# Reading a minibinder interface on a PKD domain-containing protein

The target is a PKD domain-containing protein from Chloroflexota, and this sequence may be just one domain of it: MRRGFWIAFWGVLTAAVWRGALLPASVRNVQMSRLHGLGPTSVGFRWGYGAGARPQSIIFDLSMGDGATGSITTDGEATEAEVPLGAAHAGPYQISATATYRILGVVQTREYRFSGEL

The starting design is a 74-residue minibinder: QAEPGEKFVISWLFRNPRGNVRHTVIYRDRDSGRYRAIVARIRAADGRPTVRSRRGLASYRAALRFVAEQTADD

Predicted complex (target, then binder):
Amino acid sequence: MRRGFWIAFWGVLTAAVWRGALLPASVRNVQMSRLHGLGPTSVGFRWGYGAGARPQSIIFDLSMGDGATGSITTDGEATEAEVPLGAAHAGPYQISATATYRILGVVQTREYRFSGEL
Amino acid sequence: QAEPGEKFVISWLFRNPRGNVRHTVIYRDRDSGRYRAIVARIRAADGRPTVRSRRGLASYRAALRFVAEQTADD
Repeated sequence: MRRGFWIAFWGVLTAAVWRGALLPASVRNVQMSRLHGLGPTSVGFRWGYGAGARPQSIIFDLSMGDGATGSITTDGEATEAEVPLGAAHAGPYQISATATYRILGVVQTREYRFSGEL
Repeated sequence: QAEPGEKFVISWLFRNPRGNVRHTVIYRDRDSGRYRAIVARIRAADGRPTVRSRRGLASYRAALRFVAEQTADD
């Protein structure tokens, strides 16, 4: 068996193993909930990641049925955020998460949409 | 804006139904591990922005508590 074939074979196997680590990790299960640690006007955001490379940053765009809107920017290491809103909010919400990735020097974005009710 | 040696932690912009806007940014100083929080507010009725900030906060939770104090009367 030629050395060039053997090196190419191991190169393909290595790339296949690293393929899961080089795909953008999805942002999953974004939920808002009430957190009482900072008072009744604070909310918590919790989320997870699928398999793959973590994003460099995430922007969460919040829209609530009462007309309130918000934008939260976090890094891609976090899985939760606690945000004091200044007033109690309840009702339906929509969240658009825009994740930005840098994978092998290439910048790409993915958008994930979520909804729920406080 | 981050100062040299600070790491961005979180940024948050919120507009309530009455049109009041708040913008919060929290940084962490890499050397001391202490936090700096900045809260800017614009009330719809007034239109004048107010900015409050604090540095040397001992923890992320202390920074959040400072922010919560600045937004308590919305």

The site centers on two target strands, one running from A68 to D75 and the other from A81 to P84, with L38, D66, L85, G86 and H89 in the surrounding loops. The binder's first strand pairs with the target through backbone hydrogen bonds, from binder S11, L13 and R15 to target T73, S71 and T69. In between, the side chains of binder I10, W12 and F14 rest on the target's surface. The binder's first helix lies over target L38, E82 and P84, and its second strand reaches target L85.

All structures and outcomes here are computed, with each verdict resting on how a predicted interface scores and none on a measurement. Each candidate carries one mutation in the binder and is compared with the best design so far, which at first is the starting design.

## The paired strand and the helix beside it

The first candidate is I10->N, at an isoleucine in the binder's first strand that lies against target I72 and T74. The mutation is predicted to be tolerated, with no real gain or loss, and is not kept. Asparagine only grazes target T73, T74 and A81, while binder F8 picks up contact with T74. The isoleucine's hydrophobic contact therefore seems dispensable, perhaps because F8 makes up some of the difference.

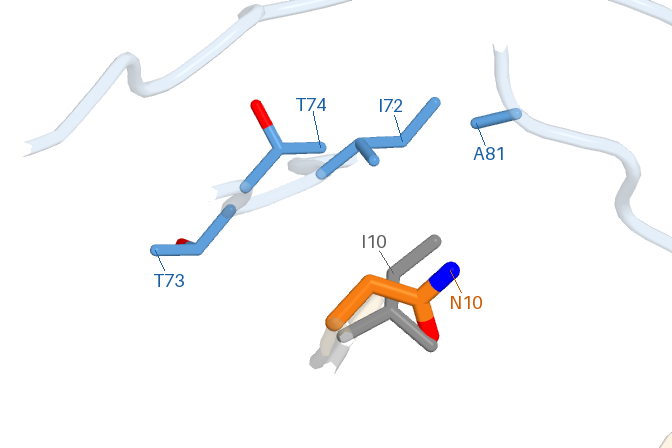
I10->N is shown with target I72, T73, T74 and A81, with the old side chain in gray, the new one in orange and the target's residues in blue. These views use one predicted model apiece and draw its polar contacts as dashes; some don't hold up in repeat predictions, and the text doesn't count them.

Next door, S11->T changes a serine whose backbone is hydrogen-bonded to that of target T73. This candidate is inferior by the score and is dropped. The backbone bond survives, and the threonine adds side-chain contact with T73. Threonine generally suits a β-strand, so one possible reading is that extra bulk facing T73 disturbs the fit between the strands.

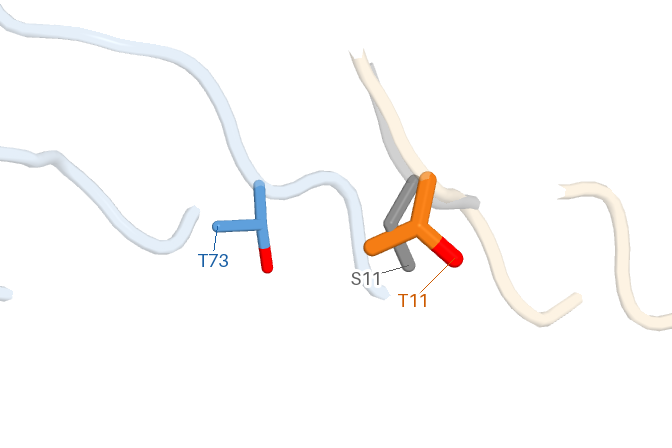
S11->T is shown with target T73.

In the binder's helix, L64->A shortens a leucine that touches target L38 and E82. The complex is predicted to be about as stable as before, so the starting design stays. Alanine still reaches L38 but loses E82, and binder Y60 forms a hydrogen bond to the E82 backbone. Either the leucine contributes little or the new bond offsets its loss.

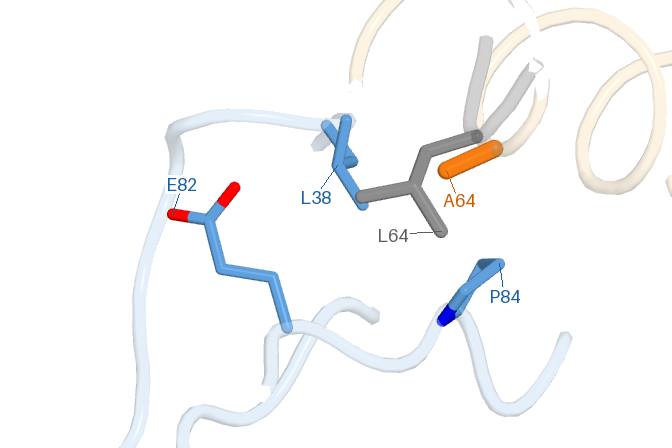
L64->A is shown with target L38, E82 and P84.

S11->L returns to the serine paired with target T73. The mutation is predicted to destabilize the complex, and serine is retained. Like threonine, leucine keeps the backbone bond and leans on T73. Binder W12 also gains contact with target G70 and S71 and a hydrogen bond to the backbone of P84, yet these bring no net benefit. Two differently shaped, larger side chains both fare worse than serine, which suggests that this position prefers something small.

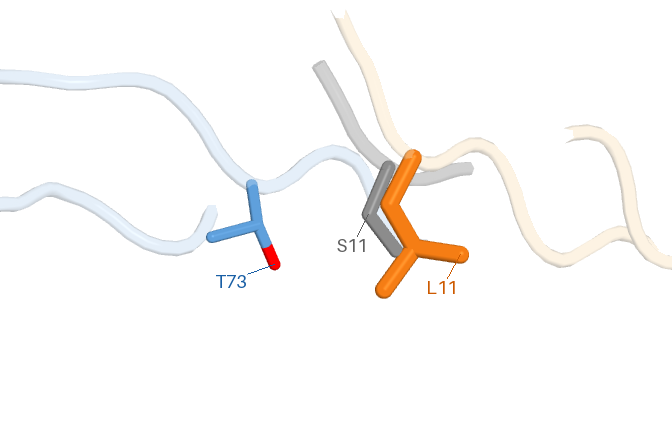
S11->L is shown with target T73.

With L64->I, the helix leucine that meets target L38 and E82 becomes its β-branched isomer. This is predicted to stabilize the complex, and the candidate becomes the best design so far. Isoleucine keeps L38 and touches target P84 in place of E82. Binder F8 gains contact with target T74, and binder Y60 bonds to the E82 backbone, but each of those changes has already appeared in a candidate that made no difference. The likelier cause is the nonpolar contact with the ring of P84, which neither leucine nor alanine makes.

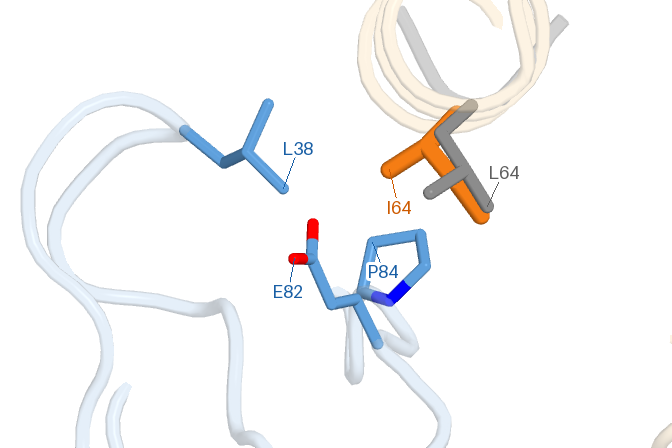
L64->I is shown with target L38, E82 and P84.

On the design that now carries I64, I10->R puts a long, charged side chain in place of the isoleucine lying against target I72 and T74. The change is predicted to be damaging and is discarded. Arginine touches target I72 and A81 and forms hydrogen bonds to T74 and the backbone of E80, while binder F8 loses T74. Since asparagine is tolerated here, polarity alone is unlikely to be the trouble. Arginine's length or charge may cost more than its new bonds return.

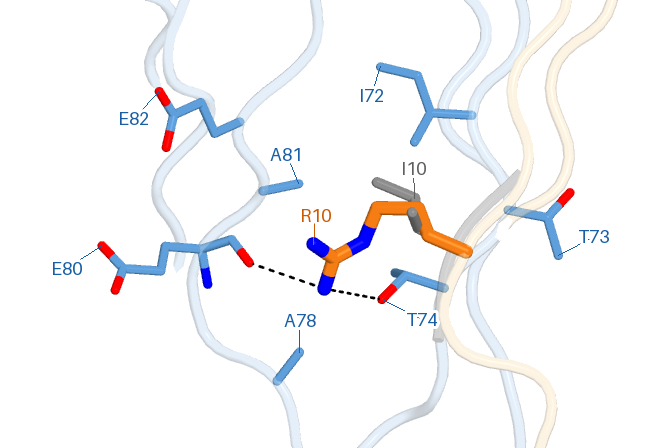
I10->R is shown with target I72, T73, T74, A78, E80, A81 and E82.

## The rim of the interface

R22->F alters the binder's second strand, where the arginine rests against target L85 and donates a hydrogen bond to its backbone. By the score the candidate is neither superior nor inferior, and it is not adopted. Phenylalanine keeps the contact with L85 but cannot make the bond, and binder W12 gains a hydrogen bond to the backbone of target P84. The arginine's bond appears replaceable, although an aromatic ring offers no net advantage.

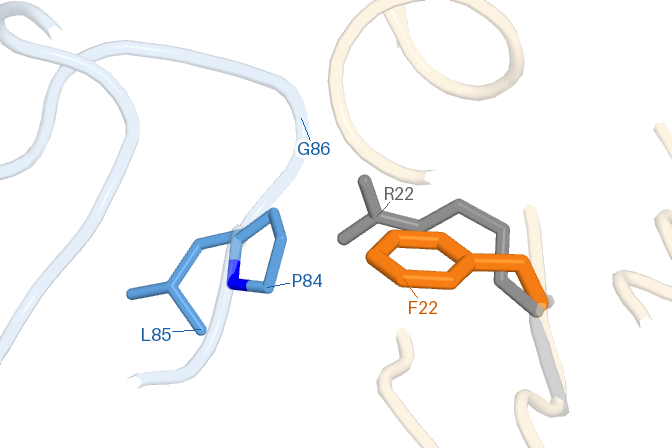
R22->F is shown with target P84, L85 and G86.

In the loop after the helix, A72->T replaces an alanine that only brushes target G86. The mutation is predicted to be tolerated without benefit, so alanine stays. Threonine makes the same faint contact, and the position probably sits too far out for so modest a change to matter.

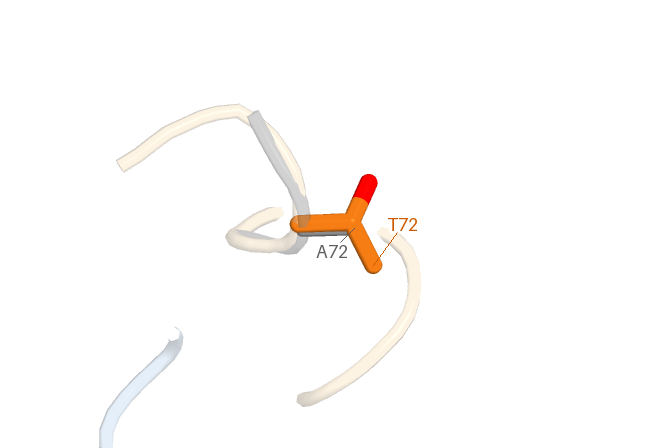
A72->T is shown alone, as no target residue is close enough to be drawn.

R61->H changes a helix arginine that forms a salt bridge with target E82. Predicted stability is essentially unchanged, and the best design so far keeps its arginine. Histidine gives up the salt bridge and settles against target L38. Salt bridges at a protein surface often add little because water competes for both charges, and that may be why this one can be traded away.

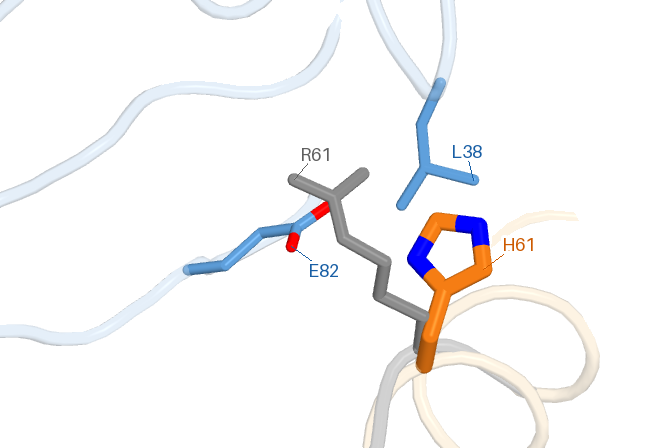
R61->H is shown with target L38 and E82.

## Along the binder's first strand

At one end of the strand pairing, R15->I replaces an arginine whose backbone bonds to that of target T69. The candidate comes out inferior by the score and is set aside. Isoleucine preserves the backbone bond and adds no other contact, so the contacts do not explain the loss.

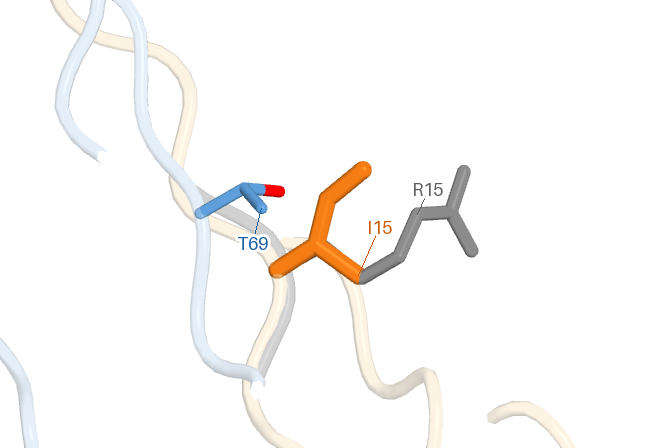
R15->I is shown with target T69.

R15->M gives the same arginine, still paired with target T69, an unbranched and flexible replacement. This mutation is predicted to destabilize the complex too, and arginine remains. Again the backbone bond is intact. Because both a branched and an unbranched hydrophobic residue do worse, branching is probably not the issue. The position may prefer a polar or positively charged side chain, though no direct contact shows why.

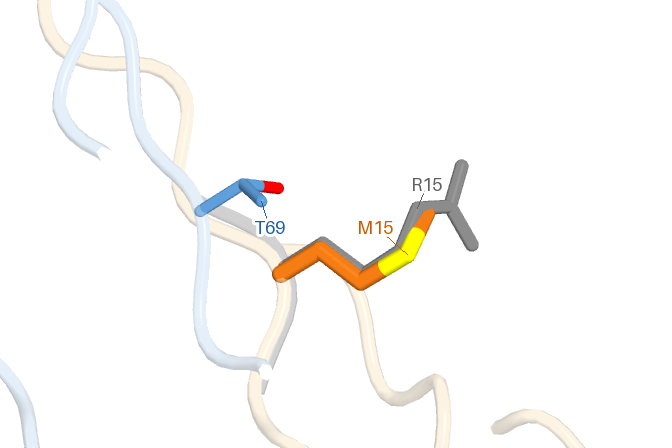
R15->M is shown with target T69.

W12->R exchanges the tryptophan that lies across target I72, V83 and P84 for an arginine. The mutation is predicted to be severely damaging and is rejected. The binder can no longer be placed on the target with confidence, so there are no reliable new contacts to describe. Those three target residues form a nonpolar patch spanning both strands. A broad indole ring suits such a surface, whereas arginine would probably cover it poorly and bring in a charge with no partner.

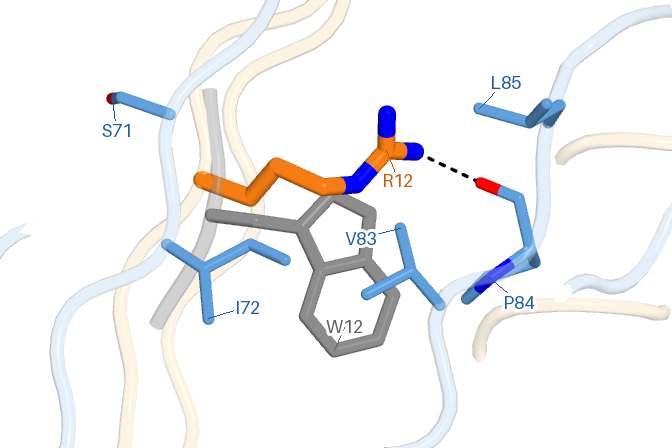
W12->R is shown with target S71, I72, V83, P84 and L85.

## The target surface from E82 to G86

Near the end of the binder's helix, T71->I changes a threonine that has only a glancing contact with target G86. The mutation is predicted to be advantageous, and it joins I64 in the best design so far. Isoleucine lies against target P84, L85 and G86, while binder R22 loses its side-chain packing with L85. Replacing threonine's hydroxyl with an ethyl group keeps the β-branch and extends the nonpolar surface, which plausibly lets the helix cover this stretch more fully.

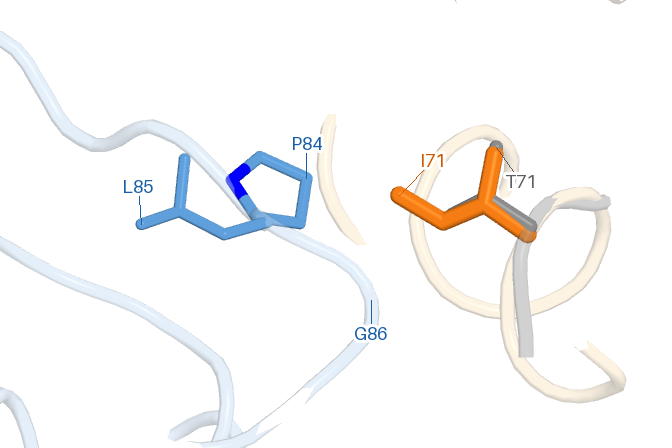
T71->I is shown with target P84, L85 and G86.

Y60->R acts near the other end of the helix, where the tyrosine is hydrogen-bonded to the backbone of target E82. The candidate is far inferior by the score, so tyrosine stays. Despite the nearby glutamate, arginine finds no lasting partner on the target. Binder I64 loses target P84, and binder I71 loses L85 and G86, although binder W12 gains G70 and S71. These losses along the helix suggest that the tyrosine helps seat the whole helix, in addition to making its own bond.

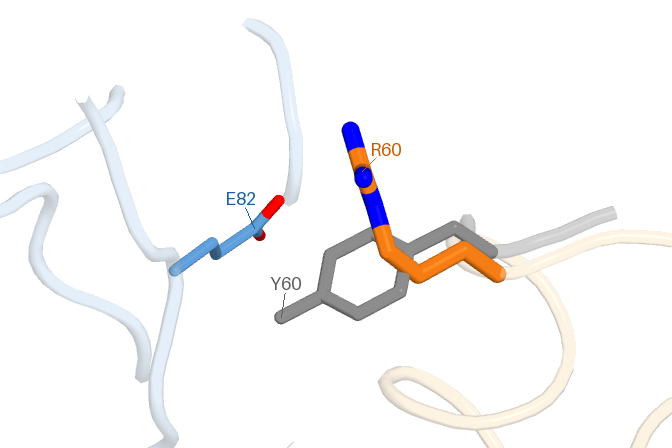
Y60->R is shown with target E82.

R22->Q revisits the second-strand arginine, which at this point contributes a hydrogen bond to the backbone of target L85. The mutation is predicted to stabilize the complex and is carried forward with I64 and I71. Glutamine bonds to the backbone of target P84 instead, and binder A68 loses contact with that proline. A shorter, neutral amide may fit better beside I71 while still satisfying a backbone group, which phenylalanine cannot do. Phenylalanine was tried before I71 was present, however, so the two are not strictly comparable.

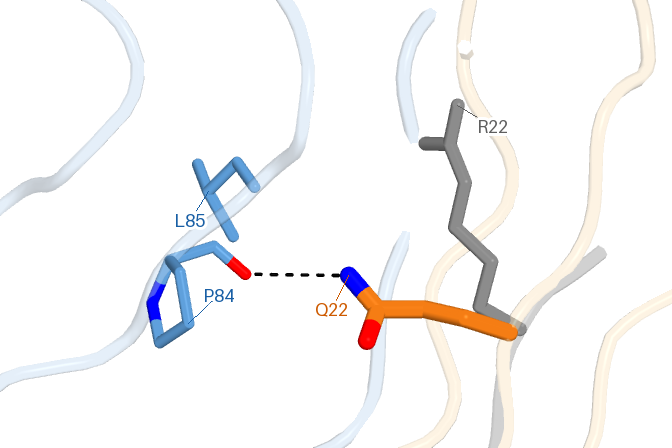
R22->Q is shown with target P84 and L85.

## The middle of the strand pairing

L13->A trims a leucine whose backbone pairs with that of target S71. The change is predicted to be tolerated, leaving the complex about as stable as before, and is not kept. Alanine makes the same backbone bond, so this position seems to serve the interface mainly through its main chain.

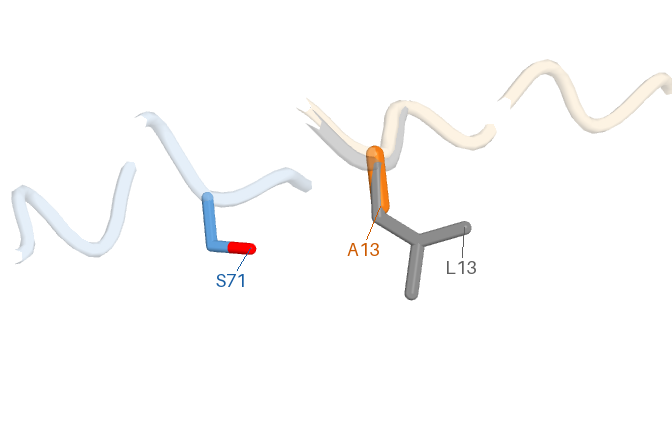
L13->A is shown with target S71.

## The resulting design

The best design overall combines L64->I, T71->I and R22->Q: QAEPGEKFVISWLFRNPRGNVQHTVIYRDRDSGRYRAIVARIRAADGRPTVRSRRGLASYRAAIRFVAEQIADD

It is far superior to the starting design by the score, and its interface is predicted with confidence. The strand pairing is preserved, and all three mutated residues contact target P84, as do binder W12 and V67. In this model I64 sits against target E82 and P84, binder Y60 both touches E82 and bonds to its backbone, and binder K7 and R61 form salt bridges with target D75 and E82, respectively.

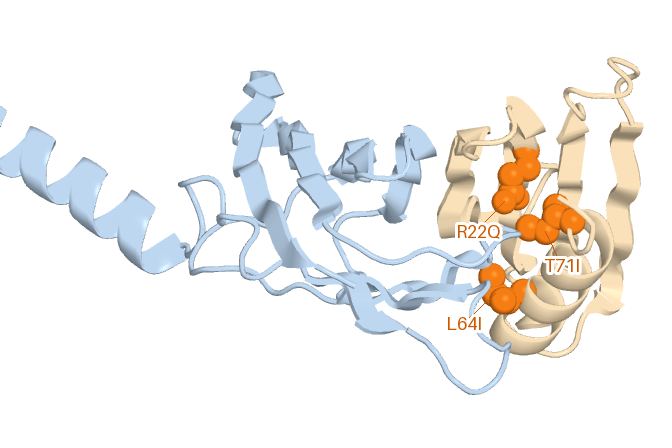
The whole final complex is shown with the target in pale blue, the binder in pale orange and the side chains that differ from the start as orange spheres.

## What this target wants from a binder

The predictions favor a binder strand that pairs with target T69, S71 and T73 and lays a large aromatic side chain, W12, over target I72, V83 and P84. Along that strand, they favor a small serine at binder position 11 and arginine over the hydrophobic residues tried at 15. Binder F8, F14 and P17 also contact the target, but their importance is untested.

Around target E82 to G86, the predictions favor tyrosine at binder position 60, isoleucines at 64 and 71 that reach target P84, and a neutral hydrogen-bonding glutamine at 22. There appears to be some freedom at binder positions 13, 61 and 72, and position 10 accepts asparagine as well as isoleucine.

Above all, the predictions argue against replacing binder W12 or Y60 with arginine. They also disfavor arginine at 10, added bulk at 11 and hydrophobic replacements at 15, even where the substitution brings new contacts or leaves the backbone bonds intact.